The target is the pyocin S6 family toxin immunity protein from Pseudomonas helleri.

Target sequence: MGDANRELWRGSISVLPLNKSEVTMRLRLTGFFPESTGDDRVKFKFFIDDSLQNSALAIMRWTHLEEALCGEQALTPDQAALFAKLLDEPQIIDLTLFIGCVS

Starting nanobody, numbered sequentially along the chain: EVQLVESGGGLVQPGGSLRLSCAASGREDGVVVYGWFRQAPGKGRELVASISDDASVTYYPDSVEGRFTISRDNAKRMVYLQMNSLRAEDTAVYYCAAEGLSPHGKPRWYWGQGTQVTVSS

Structure prediction before any mutation:
């Protein structure tokens, strides 16, 4: 499952090279139900595009995108509220949220 | 899923260099970041270098910037850490690590066994 998605990103996307040379790394937000529910499936996934990138970095207090290479970071409640507003997704505040990178 | 085995640790004098190697095997699908962490006695584990899975972007904390270089050879499934200008405070167990998602789970780190680096006169 994730195997196919990753291969699509990495190997089959000839359109991305045609769209310009650039940093291909992007931020991604994921959300999960609390562990107590017993449901460990991804409930929310959002790829942060270029137009939102600076706002996302500011919420995390990061100055550079490569700081996301520190690994997936769990959002604090304040950060979760800010992302919920940024993305116009008020219901994600009830999820356990992580932000990380994809490339 | 992914298994990581470090090598190359040892004893070195201050100012010296070491190159650590990490062999990845098993399933690497879903891995988005490879990294090197270190843990000194009585301290928490800290990231010292990371690299995106396509090797296009790297990150270093200030404590090692300019001295350590991470690299990856995708064809050989190897991750390397070149450590130069070593100092006594670099003494630690160094761990190779990979982070990824599964379709049905929260992000997790996969760790190697660690290799000791000792910087001493």
């Amino acid at each position: 499952m994730g195997d196919a998605n990753r291969e699509l990103w990495r190997g089959s996307i000839s359109v991305l090279p045609l769209n310009k040379s650039e940093v291909t790394m992007r931020l991604r937000l994921t959300g999960f139900f609390p562990e107590s529910t017993g449901d460990d499936r991804v409930k929310f996934k959002f790829f942060i595009d270029d137009s939102l990138q600076n706002s996302a970095l500011a919420i995390m207090r990061w100055t550079h995108l490569e700081e996301a290479l520190c690994g997936e970071q769990a959002l604090t409640p304040d950060q979760a509220a800010l992302f919920a507003k940024l993305l116009d997704e008020p219901q994600i505040i009830d999820l356990t949220l992580f932000i990380g990178c994809v490339s | 899923e992914v298994q990581l085995v470090e090598s190359g640790g040892g004893l070195v004098q201050p100012g010296g260099s070491l190159r650590l190697s990490c062999a990845a095997s098993g399933r690497e699908d879903g891995v988005v970041v490879y990294g090197w962490f270190r843990q000194a006695p009585g301290k928490g584990r800290e990231l010292v270098a990371s690299i995106s899975d396509d090797a296009s972007v790297t990150y270093y904390p200030d404590s090692v910037e300019g001295r350590f270089t991470i690299s990856r050879d995708n064809a050989k499934r190897m991750v390397y850490l070149q450590m130069n200008s070593l100092r006594a405070e670099d003494t630690a167990v160094y761990y190779c690590a990979a982070e990824g998602l599964s379709p049905h789970g929260k992000p997790r780190w996969y760790w190697g066994q660690g290799t000791q680096v000792t910087v001493s006169s």

The structures and binding effects here are model predictions, and experiments might show otherwise.

## Mutant 1

We change the binder's valine 57 to glutamine and proline 103 to tyrosine. Val57, in CDR2, rests against target Met25, Glu66 and Leu69; Pro103, in CDR3, makes no lasting contact. The pair yields a binder predicted to grip less firmly than the starting design, which remains the current lead. No reliable pose emerges, so contacts cannot explain the loss.

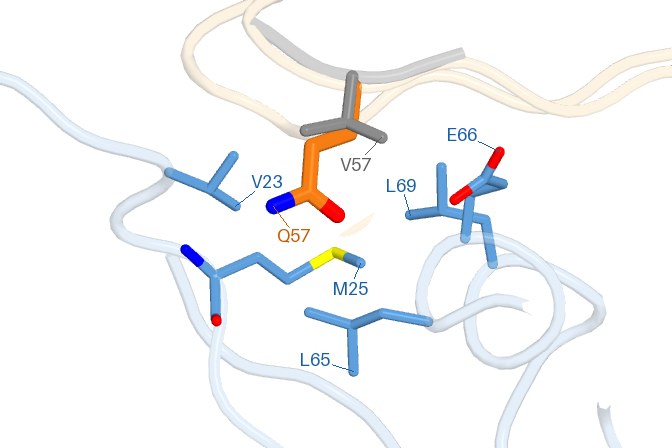
Valine 57 to glutamine, overlaid on the earlier pose near target Met25, Glu66 and Leu69 (old side chain gray, new orange, target residues blue). Throughout, dashed lines are the polar contacts of just the one model drawn; the text counts only contacts that most of the models share.

## Mutant 2

Next come aspartate 53 to arginine and proline 107 to leucine. Asp53 (CDR2) hydrogen-bonds to target Ser103, and Pro107 (CDR3) lies against target Phe32, Glu72 and Phe98. My read of the prediction is a loss in affinity. The pose is again uncertain, though proline's rigid ring may suit those aromatics better than leucine.

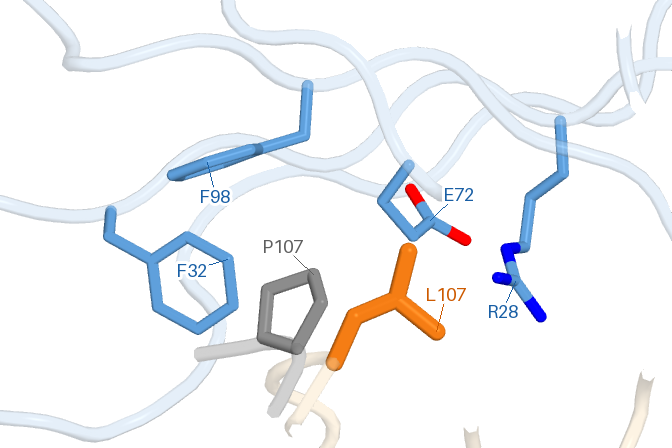
Proline 107 to leucine, overlaid on the earlier pose near target Phe32, Glu72 and Phe98.

## Mutant 3

This mutant takes valine 33 to isoleucine and lysine 106 to arginine. Val33 (CDR1) contacts target Leu69, and Lys106 (CDR3) lies along target Phe32 and Phe98. The model says this likely makes a much tighter binder, and it becomes the current lead.

The pose shifts, and Ile33 adds target Cys101 to its Leu69 contact. Arg106 meets the target's Phe32 and Glu35, hydrogen-bonds to the Phe33 backbone and forms a salt bridge with Asp40. Its guanidinium seems well matched to this acidic, aromatic patch, but either mutation could drive the gain.

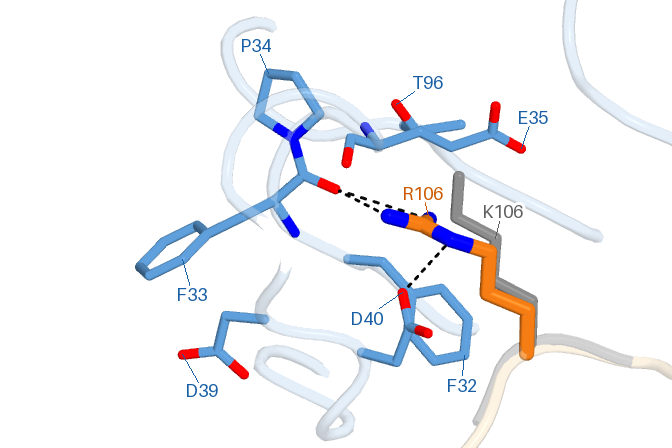
Lysine 106 to arginine, with target Phe32, Phe33, Glu35 and Asp40.

## Mutant 4

Here we change valine 57 to tyrosine, at the site facing target Met25, Glu66 and Leu69. Introduced into the current lead, it produces a predicted gain in binding and is kept. Tyr57 retains Met25 and Glu66 but not Leu69, and the binder's Asp53 loses its hydrogen bond. With no added partners, I infer that the broad ring covers this surface better.

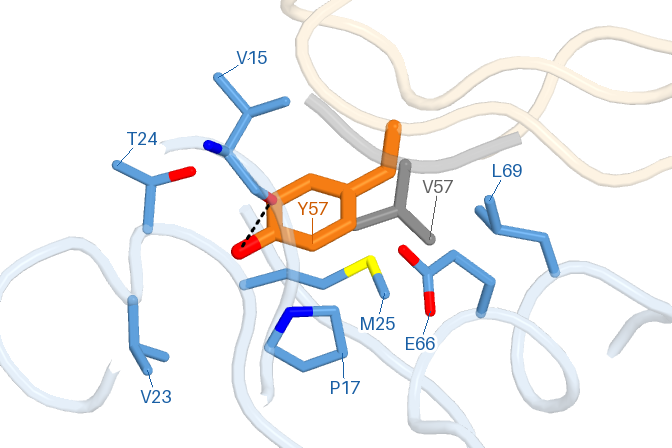
Valine 57 to tyrosine, with target Met25, Glu66 and Leu69.

## Mutant 5

Now we try isoleucine 33 to methionine and proline 103 to serine. Ile33 contacts target Leu69 and Cys101, while Pro103 grazes target Val42. Carrying both, the binder forms a much weaker predicted interaction than the current lead.

The pose moves, putting Met33 on target Cys70 and leaving Ser103 free. The binder's Ser102 and His104 gain hydrogen bonds to target Asp40, but Ser50 loses target Leu69 and Tyr57 loses target Met25, apparently a poor trade.

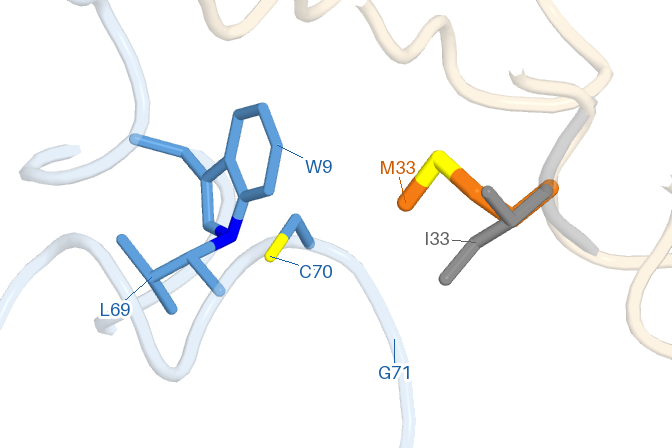
Isoleucine 33 to methionine near target Leu69 and Cys70, with the old binder overlaid on the new pose.

## Mutant 6

We change proline 103 to glycine and proline 107 to threonine. The first skims target Val42; the second sits against target Phe32, Glu72 and Phe98. In predicted binding, this set underperforms the current lead. In a different pose, Gly103 forms a backbone hydrogen bond with target Asp40, but Thr107 only brushes Glu72. Lost aromatic packing and a floppier loop are plausible causes.

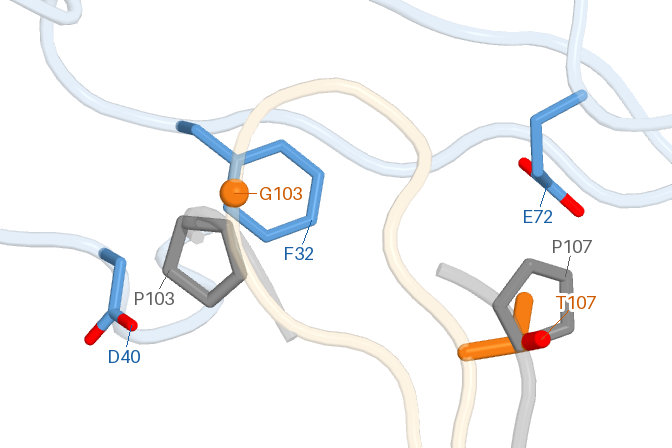
Proline 107 to threonine and proline 103 to glycine near target Phe32, Asp40 and Glu72, with the old binder overlaid on the new pose.

## Mutant 7

The mutations are valine 32 to alanine in CDR1 and aspartate 54 to serine in CDR2. The old residues just reach target Cys101 and Ser103, respectively. This yields a binder predicted to grip more firmly, and it becomes the current lead.

Ala32 stays marginal, while Ser54 nestles against target Val23 and Ser103, hydrogen-bonding to the latter through its backbone. A small, neutral residue may approach more easily than aspartate, though neither mutation is tested alone.

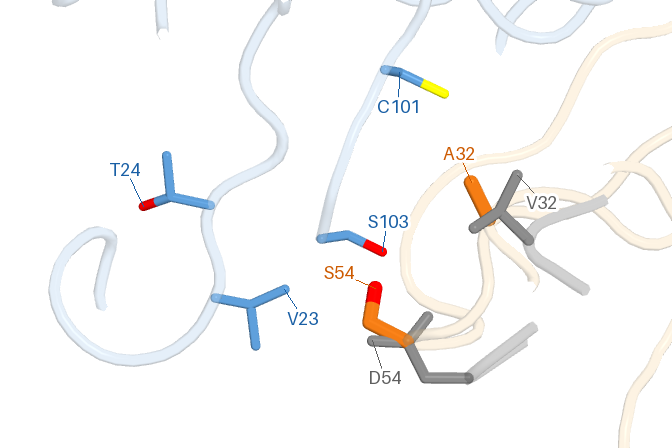
Aspartate 54 to serine and valine 32 to alanine, with target Val23, Cys101 and Ser103.

## Mutant 8

We take proline 103 to glycine and arginine 106 to glycine. Pro103 has no stable partner, whereas Arg106 engages target Phe32 and Phe33 and now pairs with both Glu35 and Asp40. My read of the model is a drop in affinity. Both glycines merely graze the target, and the binder's Pro107 leaves target Phe32. The missing arginine network is the likely cause.

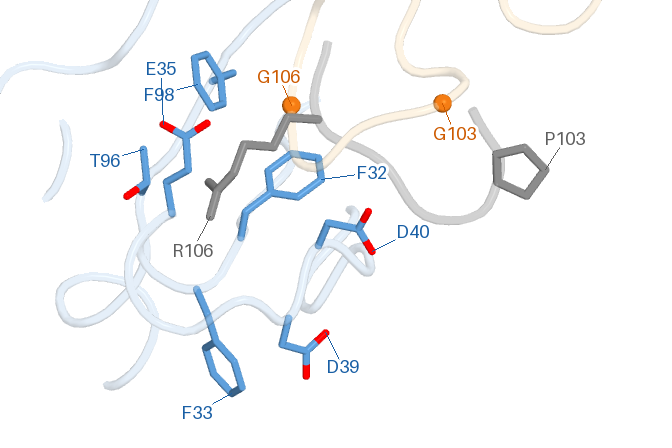
Arginine 106 to glycine and proline 103 to glycine, with target Phe32, Glu35 and Asp40.

## Mutant 9

In CDR3, we change glutamate 99 to leucine and leucine 101 to valine. Glu99 contacts target Gly71 and Glu72, hydrogen-bonding to the Glu72 backbone despite their like charges; Leu101 leans on target Arg28. The prediction is a much looser binder.

Both replacements keep their neighbors, and the binder's Tyr57 gains a hydrogen bond to the target's Val23 backbone. Leucine cannot make Glu99's hydrogen bond, however, which may outweigh any relief from repulsion. The shorter valine could also contribute.

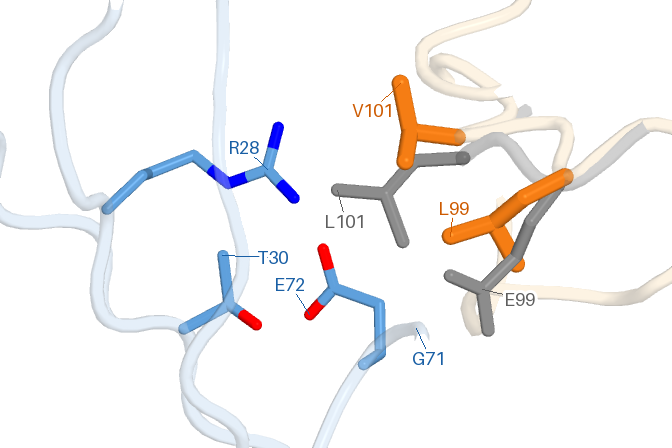
Glutamate 99 to leucine and leucine 101 to valine, with target Arg28, Gly71 and Glu72.

## Mutant 10

In CDR2, we try serine 52 to valine and tyrosine 57 to serine. Ser52 lightly touches target Met25, Leu69 and Ser103; Tyr57 covers target Met25 and Glu66. Introduced into the current lead, they produce a large predicted loss in binding. Val52 settles on Leu69, but Ser57 makes only glancing contacts and Ser54 loses its hydrogen bond. Serine is probably too small to replace the ring.

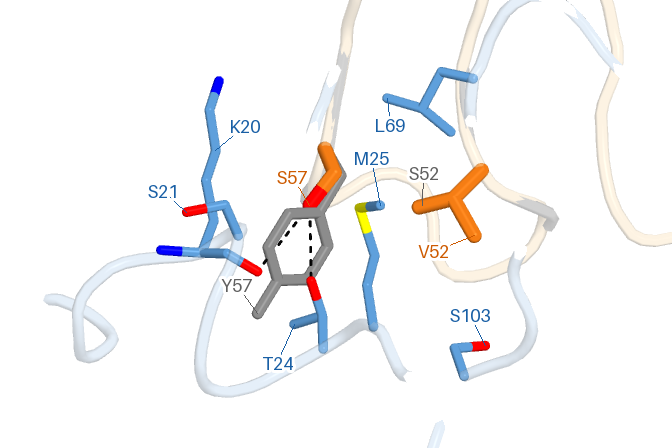
Tyrosine 57 to serine and serine 52 to valine near target Met25 and Leu69, with the old binder overlaid on the new pose.

## Mutant 11

Next are aspartate 53 to asparagine and tyrosine 57 to aspartate. Asp53 now only skims target Ser103, while Tyr57 lies on target Met25 and Glu66. Carrying these, the binder forms a far weaker predicted interaction. The model finds no convincing pose, so I can only suspect that a carboxylate near Glu66 is unwelcome.

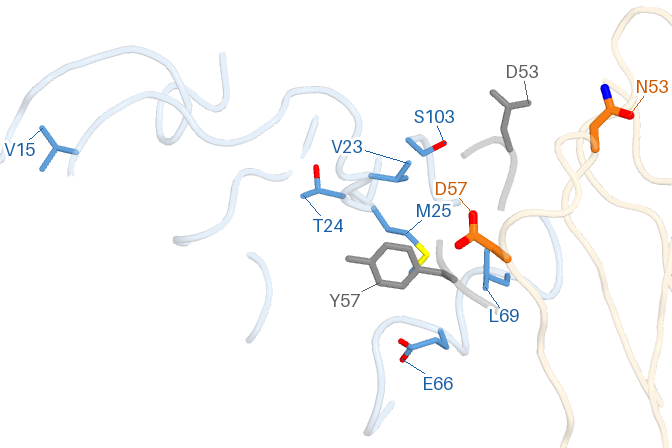
Tyrosine 57 to aspartate and aspartate 53 to asparagine, with target Met25, Glu66 and Ser103.

## Mutant 12

We change isoleucine 33 to methionine on its own, where it meets target Leu69 and Cys101. In predicted binding, it falls far below the current lead. Met33 keeps Leu69 but exchanges Cys101 for target Gly71. Since both side chains are hydrophobic, shape probably matters, with compact, branched isoleucine fitting better. This mutation could also account for mutant 5.

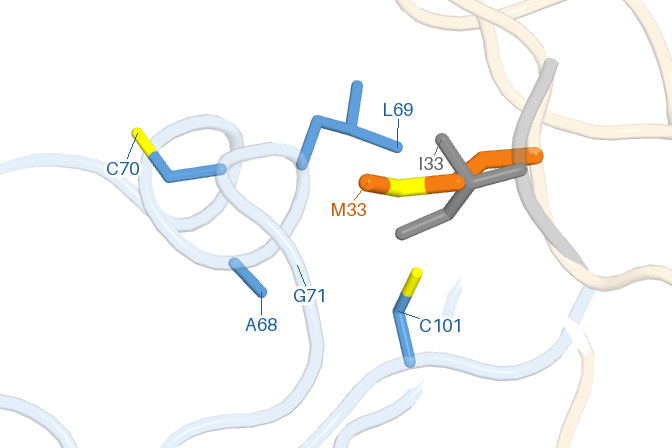
Isoleucine 33 to methionine, with target Leu69, Gly71 and Cys101.

## Mutant 13

Here we take serine 50 to alanine and arginine 106 to alanine. Ser50 (CDR2) contacts target Leu69 and hydrogen-bonds to its backbone; Arg106 holds target Phe32, Phe33, Glu35 and Asp40. This yields a binder predicted to grip far less firmly, with no dependable pose. Presumably removing two polar anchors is costly, though their shares cannot be separated.

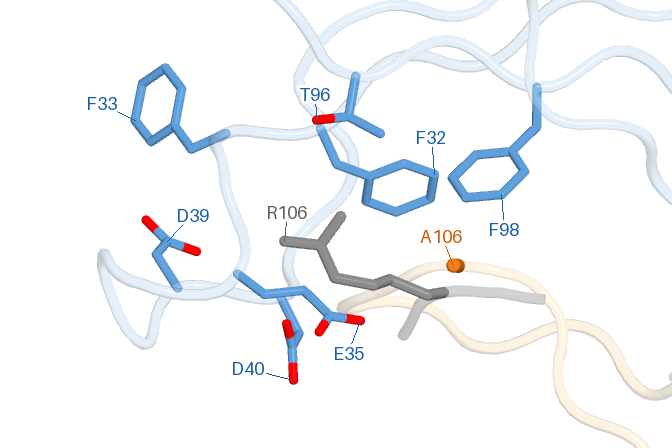
Arginine 106 to alanine, overlaid on the earlier pose near target Phe32, Glu35 and Asp40.

## Mutant 14

We try tyrosine 57 to tryptophan and arginine 106 to tyrosine. Tyr57 contacts target Met25 and Glu66, and Arg106 bridges target Glu35 and Asp40 beside Phe32. My read is a predicted loss in affinity.

Trp57 keeps both partners and hydrogen-bonds to the target's Val23 backbone. Tyr106 lies against target Phe32 and Phe98, without salt bridges. The binder's His104 picks up target Asp40 and Arg41, while Leu101 leaves target Arg28. Aromatic packing seems insufficient to replace arginine's charge.

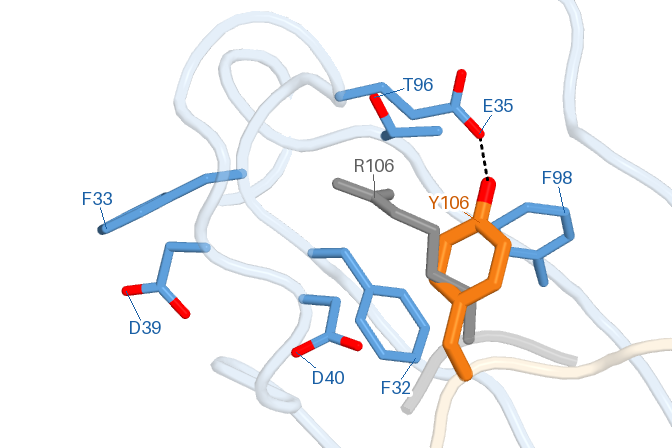
Arginine 106 to tyrosine, with target Phe32, Glu35, Asp40 and Phe98.

## Mutant 15

Now we change isoleucine 33 to leucine and tyrosine 57 to leucine. Ile33 touches target Leu69 and Cys101; Tyr57 touches target Met25 and Glu66. By the model, this likely makes a much looser binder. Leu33 loses Cys101, Leu57 loses Glu66, Ser50 no longer packs against Leu69, and Ser54's hydrogen bond disappears. Hydrophobicity alone appears not to preserve the fit.

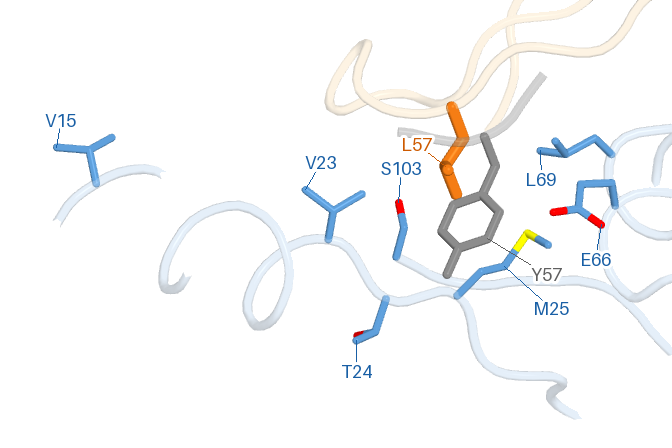
Tyrosine 57 to leucine, with target Met25, Glu66 and Leu69.

## Mutant 16

We change proline 103 to leucine, where the binder has no persistent target contact. Introduced into the current lead, it produces essentially no net change in predicted binding and is not kept. Leu103 also stays clear of the target. That hints that earlier losses involving this position came mainly from the accompanying mutations.

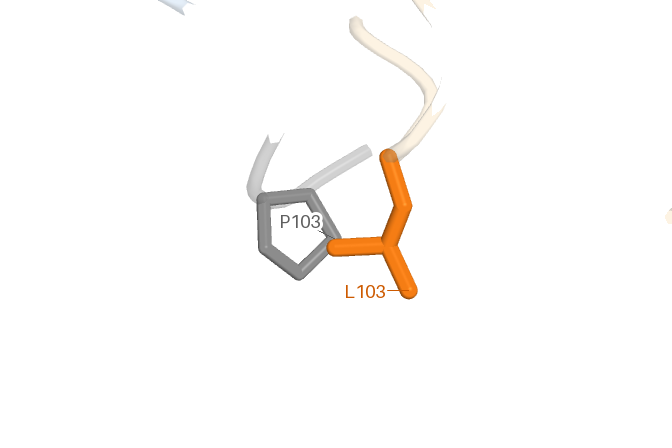
Proline 103 to leucine, with no target residue close enough to draw.

## Mutant 17

The mutations are tyrosine 59 to arginine and glutamate 99 to aspartate. Tyr59 (CDR2) rests on target Leu69 and Cys70, and Glu99 hydrogen-bonds to the target's Glu72 backbone. Carrying both, the binder forms a weaker predicted interaction than the current lead.

Asp99 preserves the hydrogen bond, and Arg59 trades Cys70 for target Glu67 without forming a salt bridge. The binder's Ala32 and Trp109 gain packing against target Cys101 and Gly71, respectively. Losing the tyrosine ring may be responsible, but the contacts do not settle it.

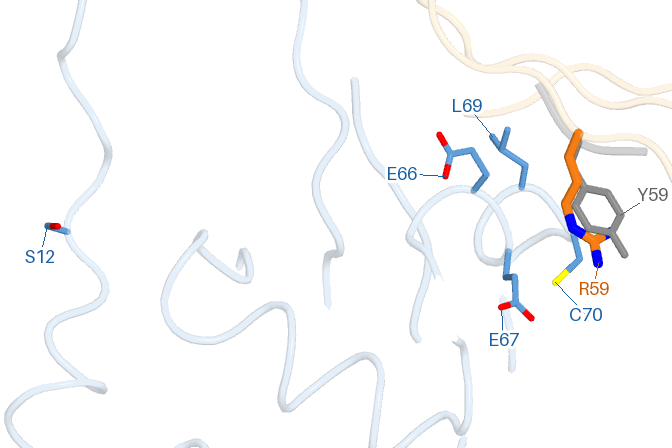
Tyrosine 59 to arginine, with target Glu67, Leu69 and Cys70.

## What the predictions favor

The best design is mutant 7, combining valine 32 to alanine, valine 33 to isoleucine, aspartate 54 to serine, valine 57 to tyrosine and lysine 106 to arginine. It has a confidently modelled interface and is predicted to bind far better than the starting nanobody.

Final sequence: EVQLVESGGGLVQPGGSLRLSCAASGREDGVAIYGWFRQAPGKGRELVASISDSASYTYYPDSVEGRFTISRDNAKRMVYLQMNSLRAEDTAVYYCAAEGLSPHGRPRWYWGQGTQVTVSS

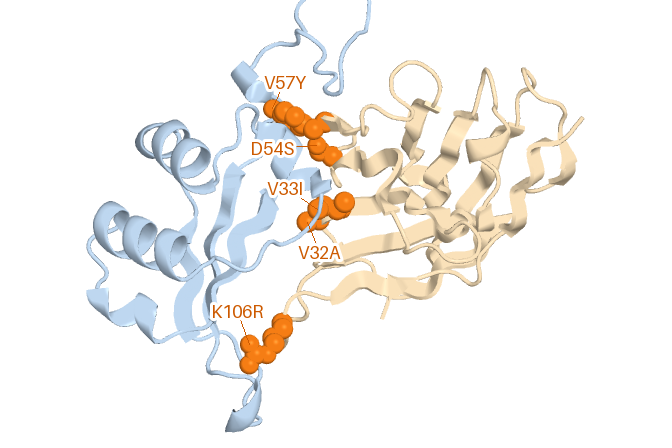
The final complex, with the target pale blue, the binder pale orange and side chains that differ from the start as orange spheres.

Around the target's Leu69, Cys70 and Cys101, the predictions favor close-fitting binder residues: branched Ile33, framework Leu47, aromatic Tyr59, and Ser50 with its hydrogen bond to the target backbone. They favor tyrosine at binder position 57 over target Met25 and Glu66, and small, neutral Ser54 beside target Val23 and Ser103.

In CDR3, they favor Arg106 for the target's acidic Glu35 and Asp40, Pro107 against target Phe32 and Phe98, Leu101 on target Arg28, and a hydrogen-bond acceptor at 99 for the target's Glu72 backbone. Binder position 103 appears to offer little.

The clearest thing to avoid is methionine at 33. On the less certain evidence of paired mutations, the predictions also disfavor small or acidic replacements for Tyr57, removing the charge at 106, and giving up Pro107 or the hydrogen bonds from Ser50 and Glu99.